# Editing an antibody Fv against UPF0235 protein DDZ37_03685

Target, from Spirochaetota: MKRSSSQCWVERGTAIVRDDLDAKLRYLGPALRQEKEGTVLAVTVLPHASQNVVAGFRNGRLLVKVSTAPEKGKANEAVLELVAEFLGIAPSALRLLRGQTSRNKFILLQRIG

Starting Fv, numbered sequentially along each chain: VH: QVQLQQSGSEMARPGASVKLPCKASGDTNTNVDIHWVKQRHGHGPEWIGNILISTGSTNYAEKFKNKVTLTVDRSSRTVYMHLSRLTSEDSAVYYCTRENIVIGLVYWGQGTSLTVSS VL: DILMTQTPLSLPVSLGDQASISCRSSQNLLSRYGTNYLEWYLQRPGQSPKLLIYKASNRASGVPDRFSGSGSGTDFTLKISRVEAEDLGIYYCFQVKTLPLTFGGGTKLEIK

In silico complex, binder last:
Amino acid sequence: MKRSSSQCWVERGTAIVRDDLDAKLRYLGPALRQEKEGTVLAVTVLPHASQNVVAGFRNGRLLVKVSTAPEKGKANEAVLELVAEFLGIAPSALRLLRGQTSRNKFILLQRIG
Amino acid sequence: QVQLQQSGSEMARPGASVKLPCKASGDTNTNVDIHWVKQRHGHGPEWIGNILISTGSTNYAEKFKNKVTLTVDRSSRTVYMHLSRLTSEDSAVYYCTRENIVIGLVYWGQGTSLTVSS
Amino acid sequence: DILMTQTPLSLPVSLGDQASISCRSSQNLLSRYGTNYLEWYLQRPGQSPKLLIYKASNRASGVPDRFSGSGSGTDFTLKISRVEAEDLGIYYCFQVKTLPLTFGGGTKLEIK
């Protein structure tokens, strides 16, 4: 795999891992936006779930079900953790850009190229 | 190749503040996390926090929230770690390191040795 | 915070020996998608840490195949099949599942 330069996080020794992430990002494509801050994943959070799960897409947004009790951003933490785990990246690599108090959330992904 | 340039040594007096630079250079993008790690002589490393260069967004370990502030100058691609109200317990080597979001902390600076003399 | 406990603290060896280092986390590091958020680092004397293993079992680029990582969940092991002089130093496990990110206390690999 050829490494892109200034706009790509890809390292030479990570070619196989990059391909897996690229496949996951293509799956997320309907919910991805390009914004001035970078690539943003649009999410709708559905409460009342028995478990935390990625549940497909609706209206160009990733559906995420959570069961986390409402308090002090625990729902936000659960959403970030679930998305990061789906992508196979550390949860610390994700930032909630908008929607801290809304079920319609926007998650900033590090620039991927 | 990615390189992280740190100052080699810094000295400060107790009660003062210091600003440790970490300059990213080489073929790197700016939408990446820079992490900071403290290592006192004879001890294991401690994760301090990180900063996303593109937005300046930060995370901190709780024990460092009242000691450390991370900032970024995007034009120079330099991250700064500000340490306040220094004590001898702040004497340590401070590493900056760049994350590959799938693999981990791949690129490391050489570390800055901070000495807080009493 | 997730506590990372390494054993032993010191591991004296002769060159050519097999070495085995244990890391235990206070919380499960395995995601529902099968990722273990556990990394291994080597710090040689006077140097920055160097990534050896990510996701519990994957070798980073340039790491010799005598290094292997195993385990899942809360119990992880790093093995070195034939210790060489360049392998001496302190080994750290590191969890990246939950903020704050935390290192283990270290295992010093040293000559008998």

All structures and binding outcomes here were computed, and none was measured.

## 1. VH N100→Y + VL K97→L

VH N100→Y + VL K97→L probably impaired binding severely relative to the starting Fv, the first incumbent. The complex could not be modelled reliably. VH N100 had made no lasting contact, whereas VL K97 had formed a salt bridge with target E81. Leucine cannot do that, though either edit could have been responsible.

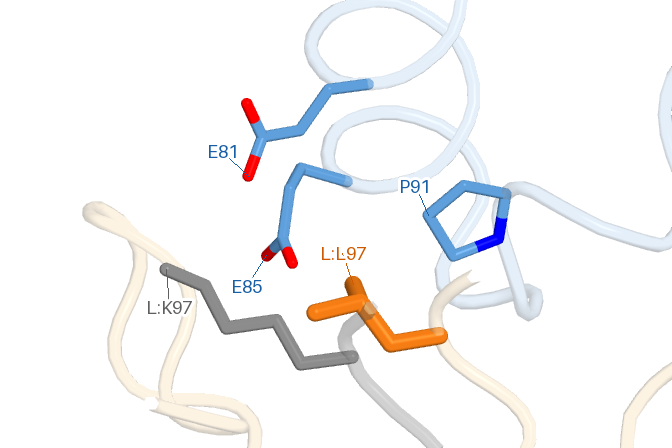
VL K97→L near target E81, E85 and P91, with the old side chain gray, the new one orange and target residues blue. Each close-up shows one of several predicted models, with close polar atoms joined by dashes; the text follows the consensus of the predictions, so the two can differ.

## 2. VH N31→D + VL L99→Y

With VH N31→D + VL L99→Y engineered in, the Fv was predicted to be a much looser partner, with no dependable binding geometry. VH N31 had hydrogen-bonded to the backbone of target L109, and VL L99 had rested against target S92. Aspartate lacks asparagine's side-chain hydrogen-bond donor, and tyrosine needs more room than leucine; either might have mattered.

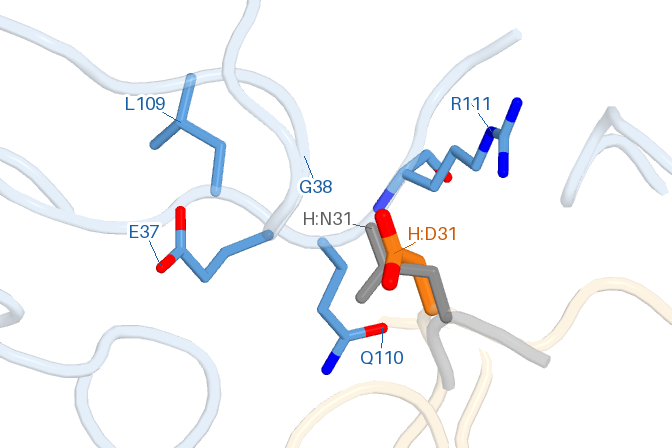
VH N31→D, overlaid on the incumbent's pose, near target L109, Q110 and R111.

## 3. VH N50→L + VH S57→I

Checked in silico, VH N50→L + VH S57→I looked like a major downgrade, and its placement on the target was uncertain. Both original CDR-H2 residues had hydrogen-bonded to target R95. Hydrocarbon side chains cannot make such bonds, which suggested that this arginine needed polar neighbors.

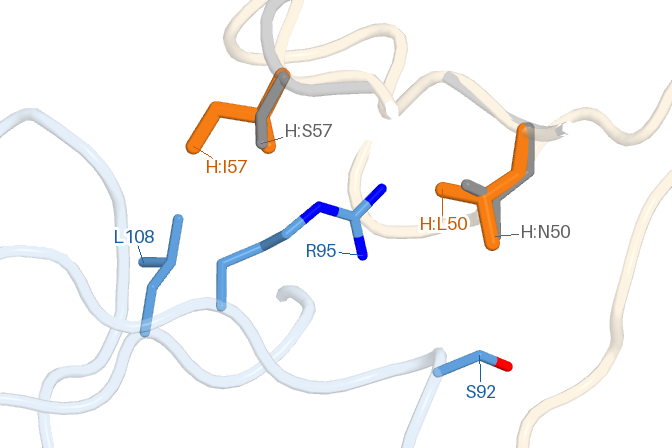
VH N50→L + VH S57→I, overlaid on the incumbent's pose, near target S92 and R95.

## 4. VL Y37→F + VL K97→R

In simulations of the complex, the VL Y37→F + VL K97→R variant was predicted to bind more favorably than the incumbent, and replaced it. VL F37 gave up tyrosine's hydrogen bond to the backbone of target I89, but its ring lay against target E85, G88 and I89. VL R97 formed a salt bridge with target E85 instead of E81.

Elsewhere, VH N50 gained a hydrogen bond to the backbone of target S92, and the VL R32 backbone gained one to target E85. The hydroxyl thus seemed dispensable, though neither edit could be credited alone.

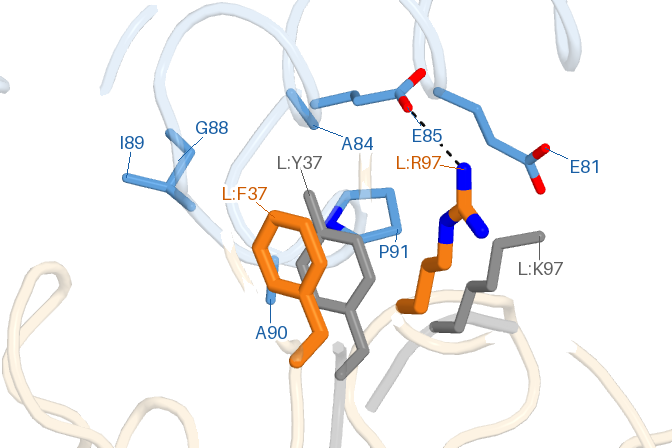
VL Y37→F + VL K97→R near target E81, E85, G88 and I89.

## 5. VH H35→S + VH L52→Q

VH H35→S + VH L52→Q probably made little difference to binding, so the incumbent stayed. VH position 35 lost a faint contact with target S92, and VH position 52 shifted from target R95 to Q110. New contacts may have compensated: VH W47 and E99 engaged target S92, and VH D33 settled against target Q110.

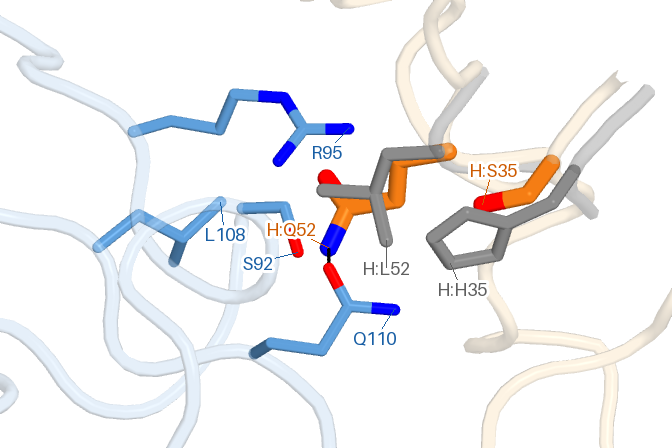
VH H35→S + VH L52→Q near target S92, R95 and Q110.

## 6. VL Y54→L + VL R59→M

Given VL Y54→L + VL R59→M, the Fv was expected to hold the target far more loosely, and no trustworthy complex emerged. The framework residue VL Y54 had leaned on target V17, while VL R59 had only grazed target V10. Losing the aromatic ring beside this helix was one plausible cause.

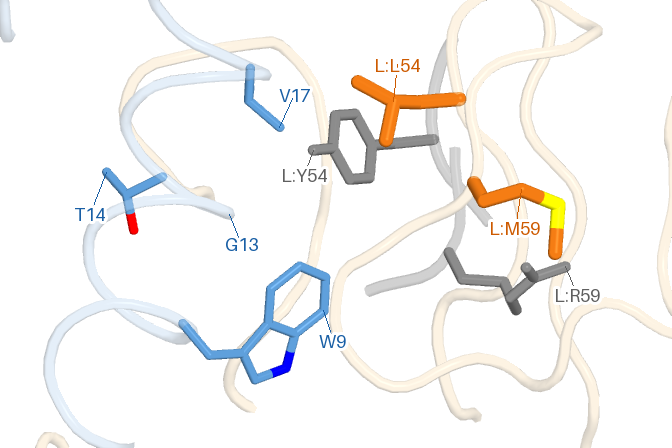
VL Y54→L + VL R59→M near target G13, T14 and V17.

## 7. VH T30→I + VH D33→R

On computational inspection, VH T30→I + VH D33→R appeared to be a steep downgrade, with the binding mode unresolved. VH T30 had no persistent partner, but VH D33 had formed a salt bridge with target R95 and a hydrogen bond with target Q110. Reversing its charge probably turned attraction into repulsion.

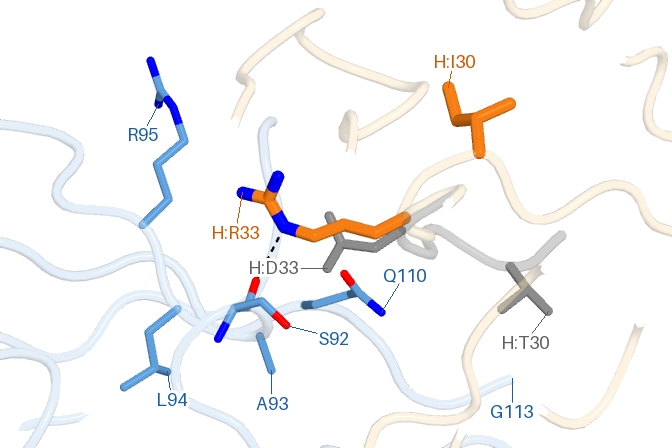
VH T30→I + VH D33→R near target R95 and Q110.

## 8. VL Y33→W + VL F37→T

The VL Y33→W + VL F37→T variant was computed to bind far less favorably than the incumbent, and the simulations gave no reliable arrangement. VL Y33 had covered target E85 and F86, and VL F37 the adjoining stretch through target I89. Enlarging one ring while removing the other may have spoiled the fit of CDR-L1.

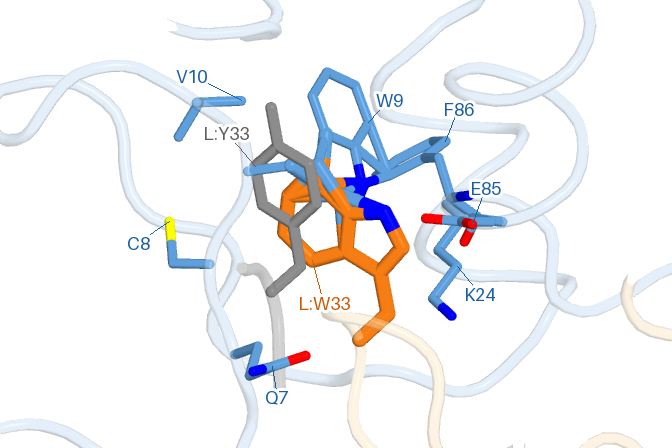
VL Y33→W near target K24, E85 and F86.

## 9. VH I101→R + VL Y33→R

VH I101→R + VL Y33→R probably weakened binding greatly, and the model could not place the Fv convincingly. VH I101 had nestled among target I89, A93, Q110 and I112, a largely nonpolar patch ill suited to a charge. The second arginine removed the VL ring that had met target E85 and F86.

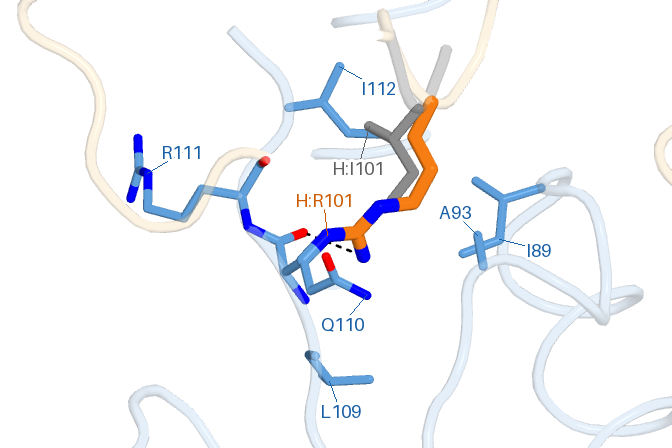
VH I101→R near target I89, A93, Q110 and I112.

## 10. VH I101→G + VL R97→Y

Building in VH I101→G + VL R97→Y was predicted to give the target a much looser partner, of uncertain orientation. Glycine left no side chain to fill the patch around target I89, and tyrosine could not keep the salt bridge to target E85. As in design 1, an uncharged VL position 97 accompanied a large setback, although never as the only edit.

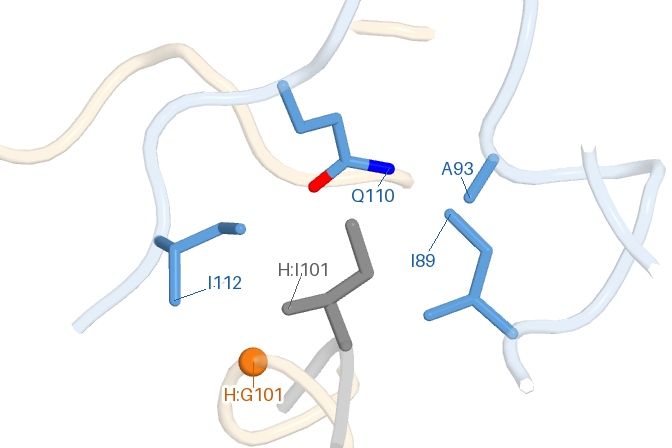
VH I101→G, overlaid on the incumbent's pose, near target I89, A93 and I112.

## 11. VH V102→I + VL V96→T

Assessed in silico, VH V102→I + VL V96→T looked like an upgrade and became the incumbent. VH V102 had touched target V17; the longer isoleucine also reached target R18 and L21, plausibly burying more nonpolar surface. VL T96 only brushed target A90 and P91, where valine had sat against A90.

VL R32 gained a salt bridge with target E85, while VL F37 lost contact with target E85 and VL Y54 with target V17. The edits' separate contributions remained unknown.

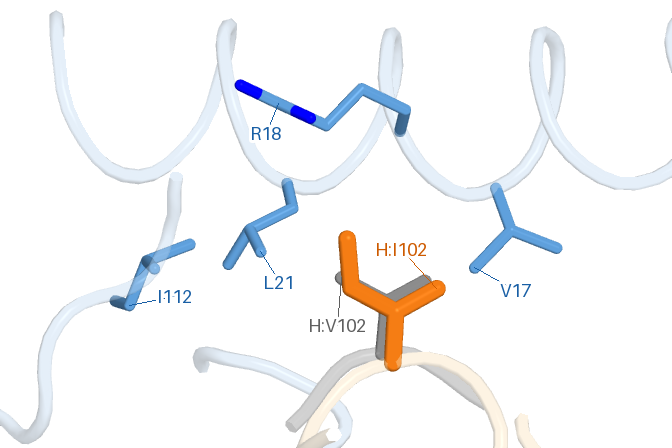
VH V102→I near target V17, R18, L21 and I112.

## 12. VH V106→T + VL P100→R

In the simulated complex, the VH V106→T + VL P100→R variant was predicted to bind more favorably than the incumbent, and succeeded it. Neither original residue had engaged the target consistently, nor did VH T106. VL R100, however, formed a salt bridge with target E77, and VL L99 moved from target S92 to E77 and P91. The new charge pair was the likeliest explanation, though it was not isolated.

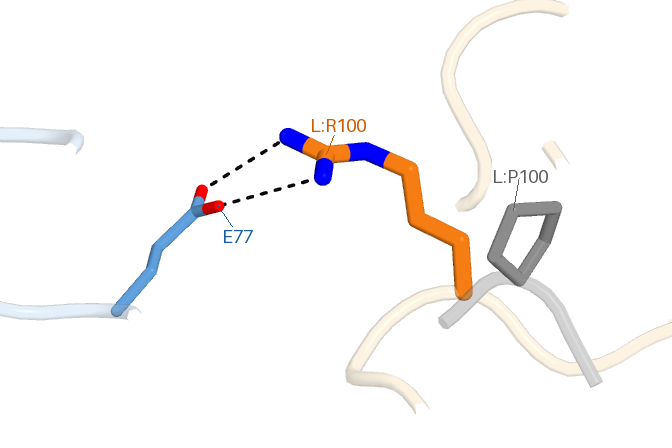
VL P100→R near target E77.

## 13. VH E99→F + VH I101→F

VH E99→F + VH I101→F probably impaired binding heavily. VH F99 lay against target A90, which glutamate had only skimmed, and VH F101 kept isoleucine's partners. Yet hydrogen bonds disappeared elsewhere: VH N50 to target R95, VH N59 to the backbone of target S92, and VL Y54 to target T14. The bulky rings may have nudged the Fv out of position.

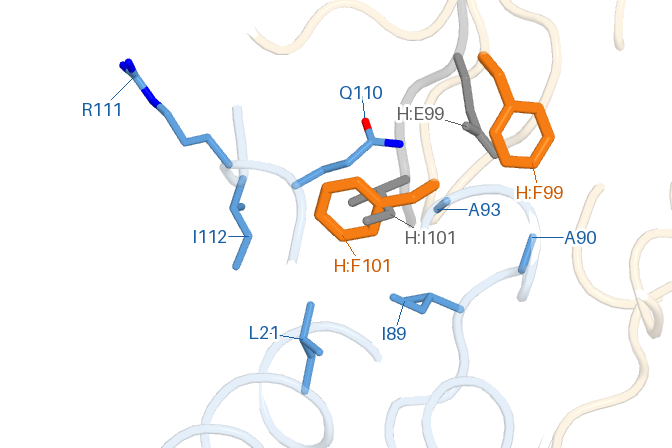
VH E99→F + VH I101→F near target I89, A90, A93 and I112.

## 14. VH V32→I + VH N59→D

Once VH V32→I + VH N59→D was introduced, the target was expected to find the Fv a far looser partner, and no credible complex was obtained. VH V32 had made only glancing contact with target Q110, while VH N59 had hydrogen-bonded to the backbone of target S92. If asparagine was the donor, aspartate could not have replaced it.

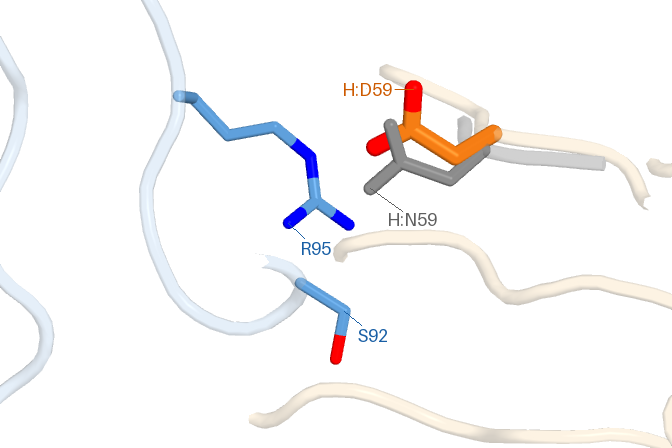
VH N59→D, overlaid on the incumbent's pose, near target S92 and R95.

## 15. VH S57→W + VL L99→K

Checked by computation, VH S57→W + VL L99→K looked like a downgrade. VH W57 kept its backbone hydrogen bond to target R95 and reached target L96 and L97, but lost serine's side-chain bond. VL K99 traded leucine's contacts with target E77 and P91 for a salt bridge to E77, while VL R100 lost its own. The bridge therefore seemed to have been moved rather than added.

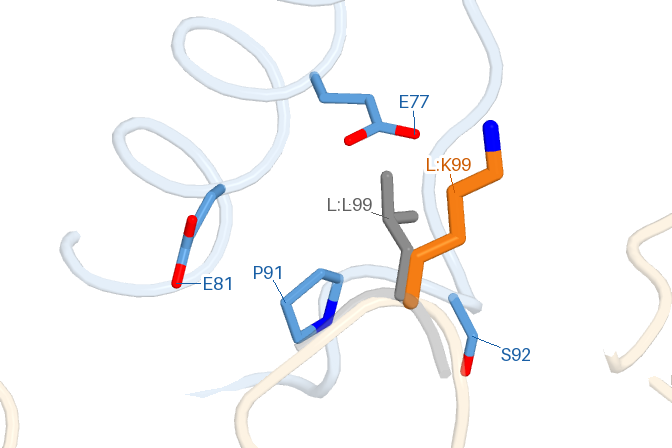
VL L99→K near target E77, E81 and P91.

## What the predictions favored

Design 12 was the best overall, with a confidently modelled interface and far better predicted binding than the start. It carried VH V102→I + VH V106→T + VL Y37→F + VL V96→T + VL K97→R + VL P100→R.

Final Fv: VH: QVQLQQSGSEMARPGASVKLPCKASGDTNTNVDIHWVKQRHGHGPEWIGNILISTGSTNYAEKFKNKVTLTVDRSSRTVYMHLSRLTSEDSAVYYCTRENIIIGLTYWGQGTSLTVSS VL: DILMTQTPLSLPVSLGDQASISCRSSQNLLSRYGTNFLEWYLQRPGQSPKLLIYKASNRASGVPDRFSGSGSGTDFTLKISRVEAEDLGIYYCFQTRTLRLTFGGGTKLEIK

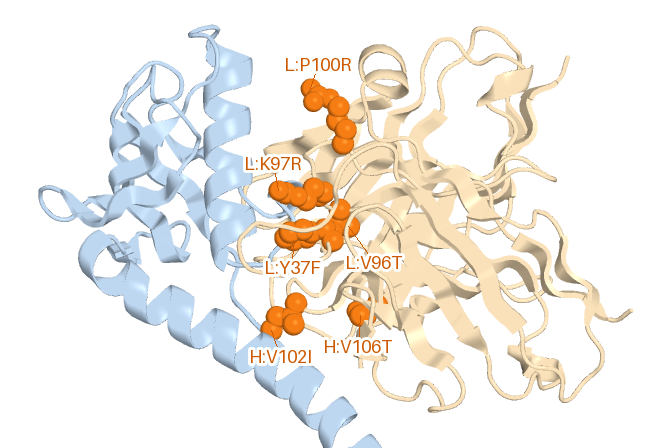
The final complex, with the target pale blue, the Fv pale orange and side chains that differ from the start as orange spheres.

Because edits came in pairs, these preferences were inferences. The predictions favored positive charge facing the target's acidic helix, with VL R32 and R97 at target E85 and VL R100 at target E77. Target R95 and the S92 backbone suited acidic or small polar partners: VH D33, N50, S57 and N59.

Medium aliphatic side chains suited the nonpolar patches, with VH I101 against target I89, A93 and I112, and VH I102 against target V17 and L21. The favored design also retained rings at VL Y33 and F37, along target E85 to I89, and at VL Y54, beside target T14.

The predictions argued against reversing the charge of VH D33, neutralizing VL position 97, or putting charge, glycine or a ring at VH position 101. They also disfavored making VH N50 and S57 hydrophobic, turning VH N31 or N59 into aspartate, and adding a competing partner for target E77.